Q: The target is a STAS/SEC14 domain-containing protein from Bacteroidota.

Target sequence: MTINPLIMNSDVSYEVIKINEKKILVRRFSGSVKLDDIIFSFKFIIEQNLLEGVSGVITDFINSNIEFSFADLREIANRIKSNPKLKGLKYAVVVDPPQKVVFPLMVGNQNPDLGVKPFSSEESAINWILE

Starting minibinder: MSDVEEAKELAKGKDPKVRKAVEKVLKEAGKLKNKRGAKGEVKLVVKALKEVDDVDEALEIVNDILEVVKAQ

In silico complex, binder last:
Amino acid sequence: MTINPLIMNSDVSYEVIKINEKKILVRRFSGSVKLDDIIFSFKFIIEQNLLEGVSGVITDFINSNIEFSFADLREIANRIKSNPKLKGLKYAVVVDPPQKVVFPLMVGNQNPDLGVKPFSSEESAINWILE
Amino acid sequence: MSDVEEAKELAKGKDPKVRKAVEKVLKEAGKLKNKRGAKGEVKLVVKALKEVDDVDEALEIVNDILEVVKAQ
């Protein structure tokens, strides 16, 4: 059995899961989440080399309060587009109230080349990334 | 003022395409038996109408909100 170490930084946990020889990075936010928390999380992921061999990223907002402006969503998309280490991955966003779905849906619809999609469960997110 | 009333009032001052899209969101939200299921979406319409001046951008946002409401 492969051990999947849990890494904590602020109110964000990070875990690499391995399924059928593919790696998925899971980051789970808790509490209030603002633009700067997302930017810091991307910086942390890159600095800690958490994307090595990773096919996709799951961002779990189930236990969080998202506090983004619509301009913030554009900034997040631009950060992914402009960074070769972030570009080209599948980004599944796990949210459970329907109104939270709008944010990842907007990013995906307005940036179709980024592979950003909302999901209501981690299982469905995993299935999409492994397609 | 309720978020529905506020959305209607804000939409009056917007481009007809945006106003029509907002009316569609409110109509679809009104079909839902569980009022809590659409409250957040209507708040997002109000937020979009307040934050976004560009007609095409506002229309994209409101149509994305409509997609979520329709999926319920």
């Amino acid at each position: 059995m492969t051990i999947n170490p849990l890494i904590m930084n602020s109110d964000v946990s990070y875990e690499v899961i391995k399924i059928n020889e593919k790696k998925i990075l899971v980051r789970r936010f808790s509490g209030s989440v603002k633009l700067d928390d997302i930017i810091f999380s991307f910086k942390f992921i890159i600095e800690q080399n958490l994307l090595e061999g990773v096919s996709g990223v799951i961002t779990d907002f189930i236990n969080s309060n998202i506090e983004f402006s619509f301009a913030d969503l554009r900034e997040i998309a631009n950060r992914i587009k402009s960074n070769p280490k972030l570009k080209g991955l599948k980004y599944a966003v796990v949210v459970d109230p329907p109104q939270k779905v709008v944010f990842p849906l907007m990013v995906g619809n307005q940036n179709p080349d980024l592979g950003v999609k909302p999901f209501s469960s981690e299982e469905s997110a995993i299935n999409w990334i492994l397609e | 003022m309720s978020d529905v009333e506020e959305a209607k009032e804000l939409a009056k001052g917007k481009d007809p395409k945006v106003r029509k899209a907002v009316e569609k969101v409110l109509k679809e939200a009104g079909k839902l038996k569980n009022k809590r299921g659409a409250k957040g979406e209507v708040k997002l319409v109000v937020k979009a109408l307040k934050e976004v001046d560009d007609v095409d951008e506002a229309l994209e946002i409101v149509n994305d909100i409509l997609e979520v409401v329709k999926a319920q």

A: All structures and outcomes here come from computational prediction, not laboratory measurement.

Q: What do the binder edits K47L, E57V and Q72M do? K47 rests against target F70, E57 forms a salt bridge with target R74, and Q72 touches target P98.

A: They are predicted to diminish binding greatly. No reliable pose emerges. Losing the charge pair may contribute, but the edits cannot be separated.

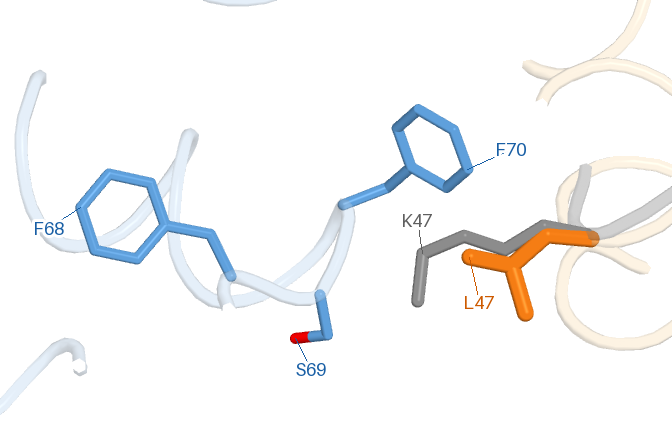
K47L is overlaid on the starting pose near target F68, S69 and F70, with the old side chain gray, the new orange and target residues blue. The close-ups each come from a single predicted structure, whose polar contacts are dashed; the description keeps to bonds found in a majority of the models.

Q: What about G37D with A48M? G37 has no stable target contact, while A48 touches target F70.

A: The predicted effect is positive, making this the reference, the design to build on and compare against. D37 makes no stable contact, M48 still meets target F70, and binder E51 gains contacts with target S69 and F70. Better coverage of that aromatic ring may help.

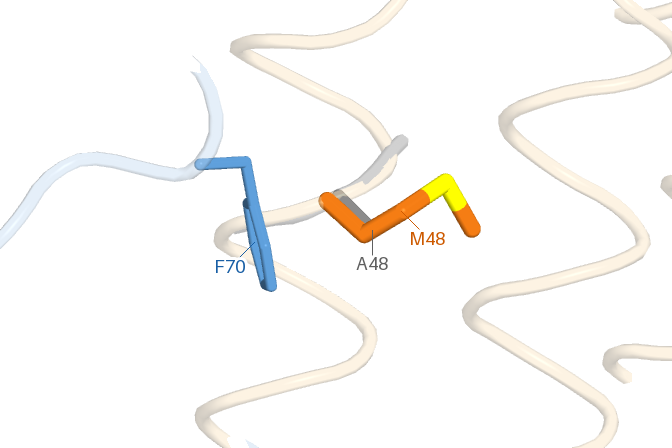
A48M is shown beside target F70.

Q: And L44A with E51S? In helix 3, L44 nestles against target Q99, V102 and F103. E51 touches target S69 and F70, hydrogen-bonding to the latter's backbone.

A: This variant badly underperforms in silico. Its placement is uncertain, possibly because the shorter side chains give up both nonpolar packing and a hydrogen bond.

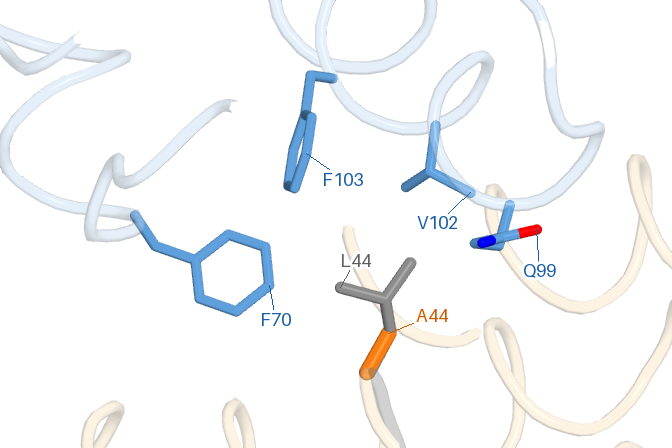
L44A is overlaid on the reference pose near target F70, Q99, V102 and F103.

Q: How do G40L and E51V fare? G40 grazes target Q99, and E51 contacts target S69 and F70.

A: The predicted effect is strongly negative, with no dependable pose. Valine's side chain cannot hydrogen-bond, and leucine might crowd the space glycine leaves.

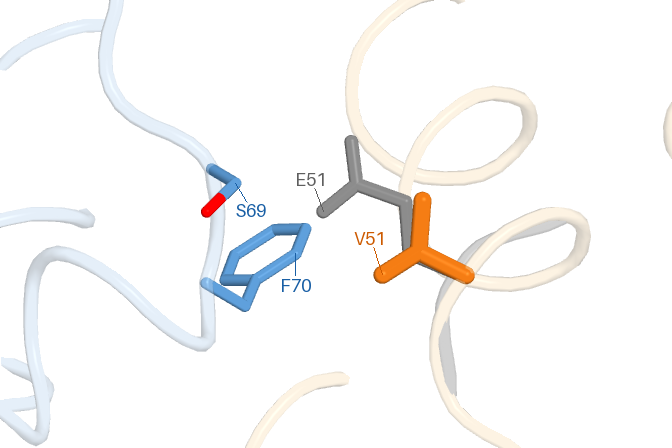
E51V is overlaid on the reference pose beside target S69 and F70.

Q: What of E41S and K47T? E41 touches target Q99. K47 lies against target F70 and hydrogen-bonds to the backbone of target F68.

A: The pair is predicted to diminish binding sharply. The complex is unresolved, and threonine probably lacks lysine's reach to that backbone.

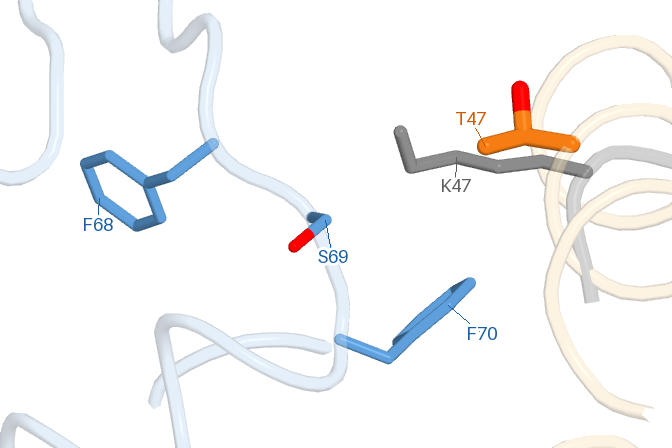
K47T appears with target F68, S69 and F70.

Q: In helix 4, E57 pairs with target R74, E60 hydrogen-bonds to target Q110, and D64 touches target M106 and hydrogen-bonds to target N109. What do E57D, E60K and D64N do?

A: They underperform the reference severely in silico, leaving no trustworthy pose. Shortening one acid, reversing another's charge and neutralizing a third may disrupt this polar edge.

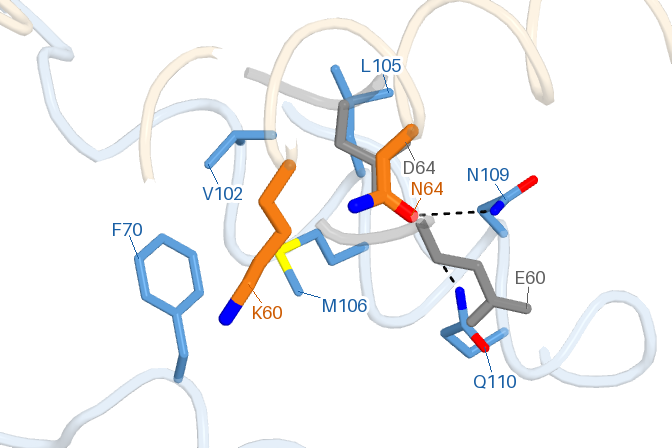
D64N and E60K appear with target F70, V102, L105, M106, N109 and Q110.

Q: And I61M with E67R? I61 sits against target F70 and M106, and E67 against target L105.

A: A large negative effect is predicted. The binder has no clear placement. Flexible methionine might fit less snugly than isoleucine, or the charge reversal might be unfavorable.

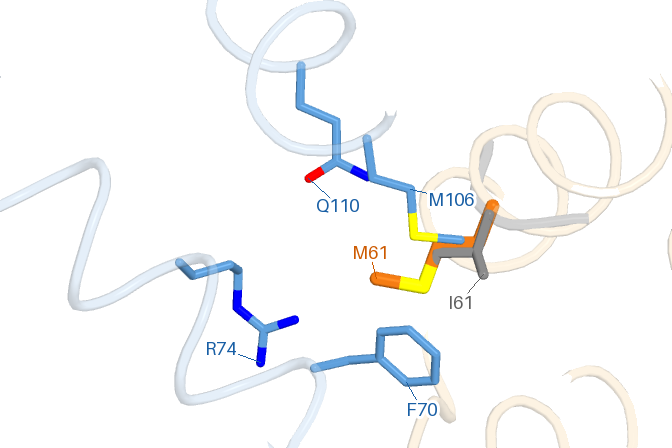
I61M is shown with target F70, R74, M106 and Q110.

Q: What happens with L44M and D64P? L44 meets target Q99, V102 and F103, while D64 meets target M106 and N109.

A: In silico, the variant underperforms by a wide margin and lacks a reliable pose. Proline likely distorts helix 4, so methionine's own effect remains unknown.

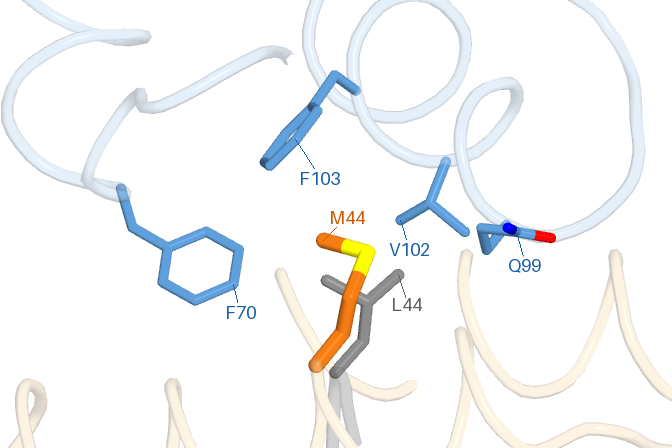
L44M appears with target F70, Q99, V102 and F103.

Q: How about E41Y, E60D and V68F? E41 touches target Q99, E60 bonds to target Q110, and V68 fits against target P98, V101 and V102.

A: These edits are predicted to diminish binding greatly. No convincing complex forms, perhaps because aromatic rings are too bulky here.

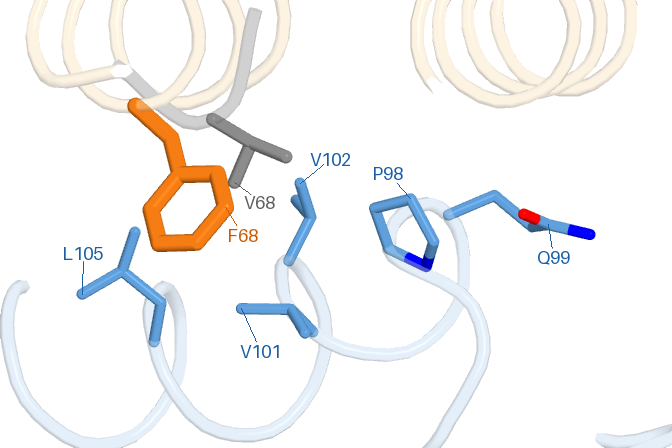
V68F is shown with target P98, Q99, V101, V102 and L105.

Q: And I61H with D64A? I61 contacts target F70 and M106, and D64 contacts target M106 and N109.

A: The predicted effect is heavily negative, and the pose is uncertain. Histidine plausibly suits the greasy patch poorly, while alanine cannot keep aspartate's hydrogen bond.

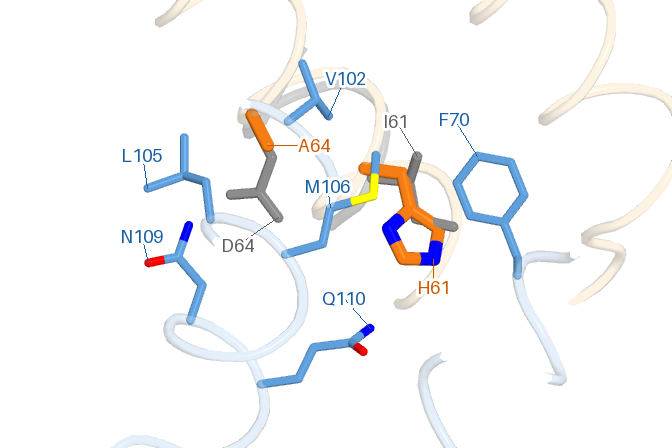
D64A and I61H appear with target F70, V102, L105, M106, N109 and Q110.

Q: What do E41V and K47I do, given that E41 touches target Q99 and K47 engages target F68 and F70?

A: They underperform in silico. The binder sits differently, with V41 against target F70 and M106 and I47 just brushing target N109. Losing lysine's hydrogen bond may loosen the original arrangement.

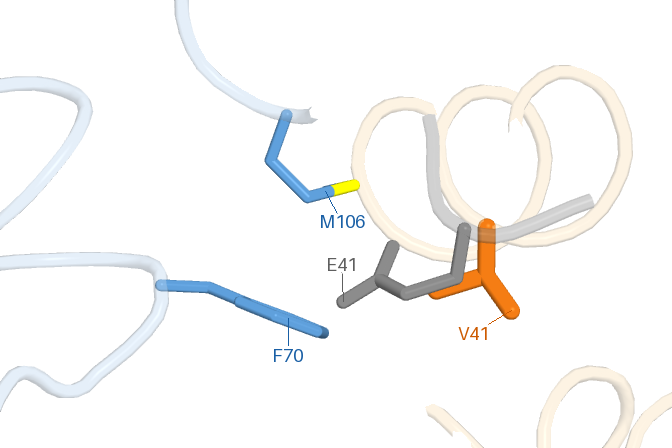
E41V appears near target F70 and M106, with the reference binder overlaid on the variant's pose.

Q: What about K24A alone? K24, in helix 2, has no lasting target contact.

A: It is predicted to boost binding and joins the reference. A24 has no lasting contact either, so the interface does not explain the gain. Alanine might stabilize the helix.

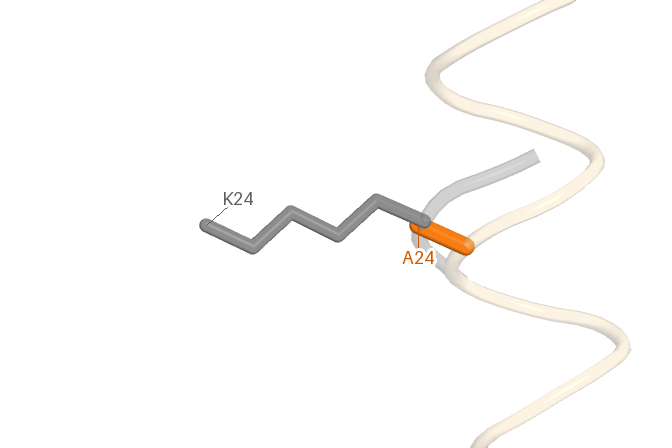
K24A is shown with no target residue close enough to draw.

Q: And E41L with M48A? E41 touches target Q99 and now hydrogen-bonds to its backbone, while M48 rests on target F70.

A: This variant outperforms in silico and becomes the reference. L41 contacts target P98 and Q99, and the restored A48 still meets target F70. Binder E67 gains a hydrogen bond to target N109, while binder E60 loses its bond to target Q110. Leucine may suit proline's nonpolar ring, though neither edit is isolated.

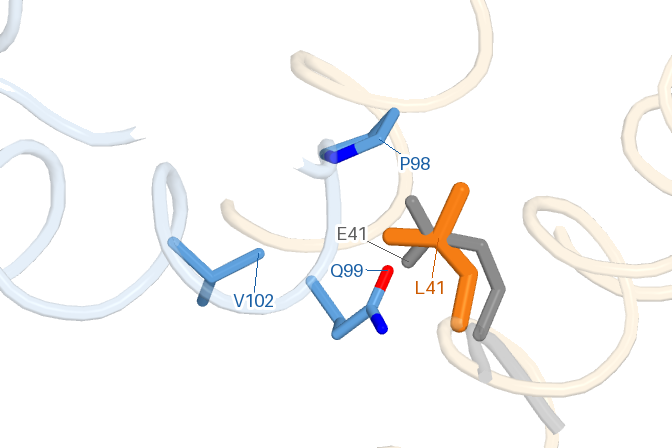
E41L appears with target P98, Q99 and V102.

Q: How does E51Y fare? E51 still touches target S69 and F70, with its hydrogen bond to the backbone.

A: This edit alone is predicted to diminish binding drastically. No dependable pose remains, suggesting that a rigid ring cannot reproduce glutamate's fit and bonding.

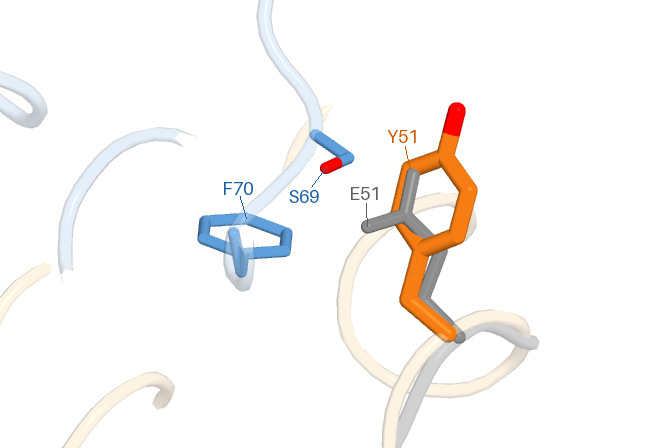
E51Y is overlaid on the reference pose beside target S69 and F70.

Q: What of V55S, E60A and N63K? V55 and N63 lack stable target contacts, and E60 only skims target Q110.

A: The predicted effect is positive, and all three enter the reference. S55 and K63 make no stable contact, A60 skims target Q110, and binder L44 loses a contact with target F70. These contacts do not account for the improvement.

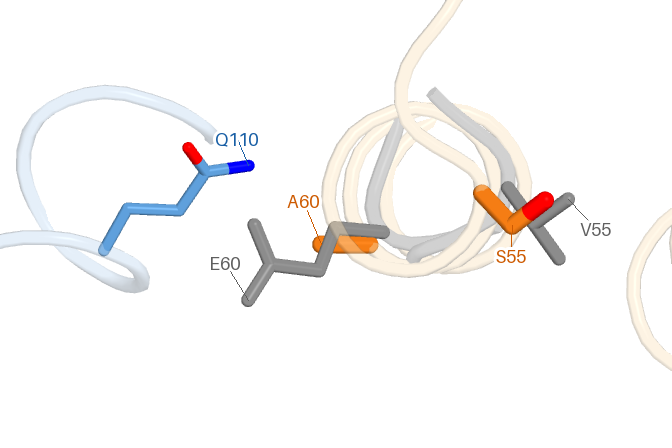
E60A and V55S are shown with target Q110.

Q: And A60E, I61V and E67K? A60 grazes target Q110, I61 meets target F70 and M106, and E67 touches target L105 and hydrogen-bonds to target N109.

A: The variant greatly underperforms in silico. E60 and V61 keep the same partners, but K67 only brushes its two, and binder L44 loses target F103. Earlier references tolerate E60, so the charge reversal or the smaller valine seems likelier to be responsible.

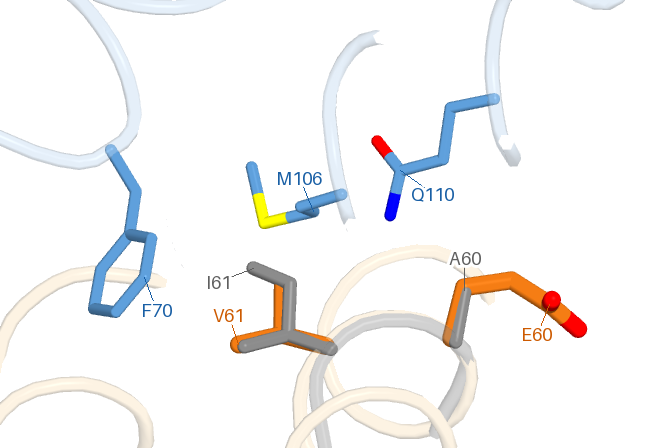
I61V and A60E appear with target F70, M106 and Q110.

Q: Which design is best overall?

A: The one carrying K24A, G37D, E41L, V55S, E60A and N63K, which far outperforms the start in silico.

Final sequence: MSDVEEAKELAKGKDPKVRKAVEAVLKEAGKLKNKRDAKGLVKLVVKALKEVDDSDEALAIVKDILEVVKAQ

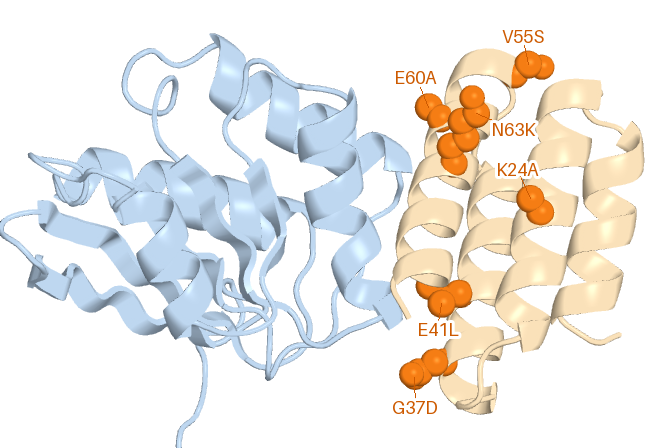
The final complex shows the target in pale blue and the binder in pale orange, with side chains changed from the start as orange spheres.

Q: What does this target want from a binder?

A: The predictions favor nonpolar side chains along binder helices 3 and 4. A48, V52 and I61 surround target F70, while L41, L44, I65 and V68 cover the target's P98 to F103 stretch.

They also favor a polar border. Binder K47 and E51 are long enough to reach the target backbone at F68 and F70. Among the binder's other acids, E57 pairs with target R74, D64 bonds to target N109 and Q110, and E67 bonds to target N109.

Binder positions 48 and 60 tolerate some change. The predictions disfavor tyrosine at 51 most directly. Less certainly, since those edits come in groups, they disfavor replacing binder L44, K47, E57, I61 or D64, enlarging V68, or putting a positive charge at 67.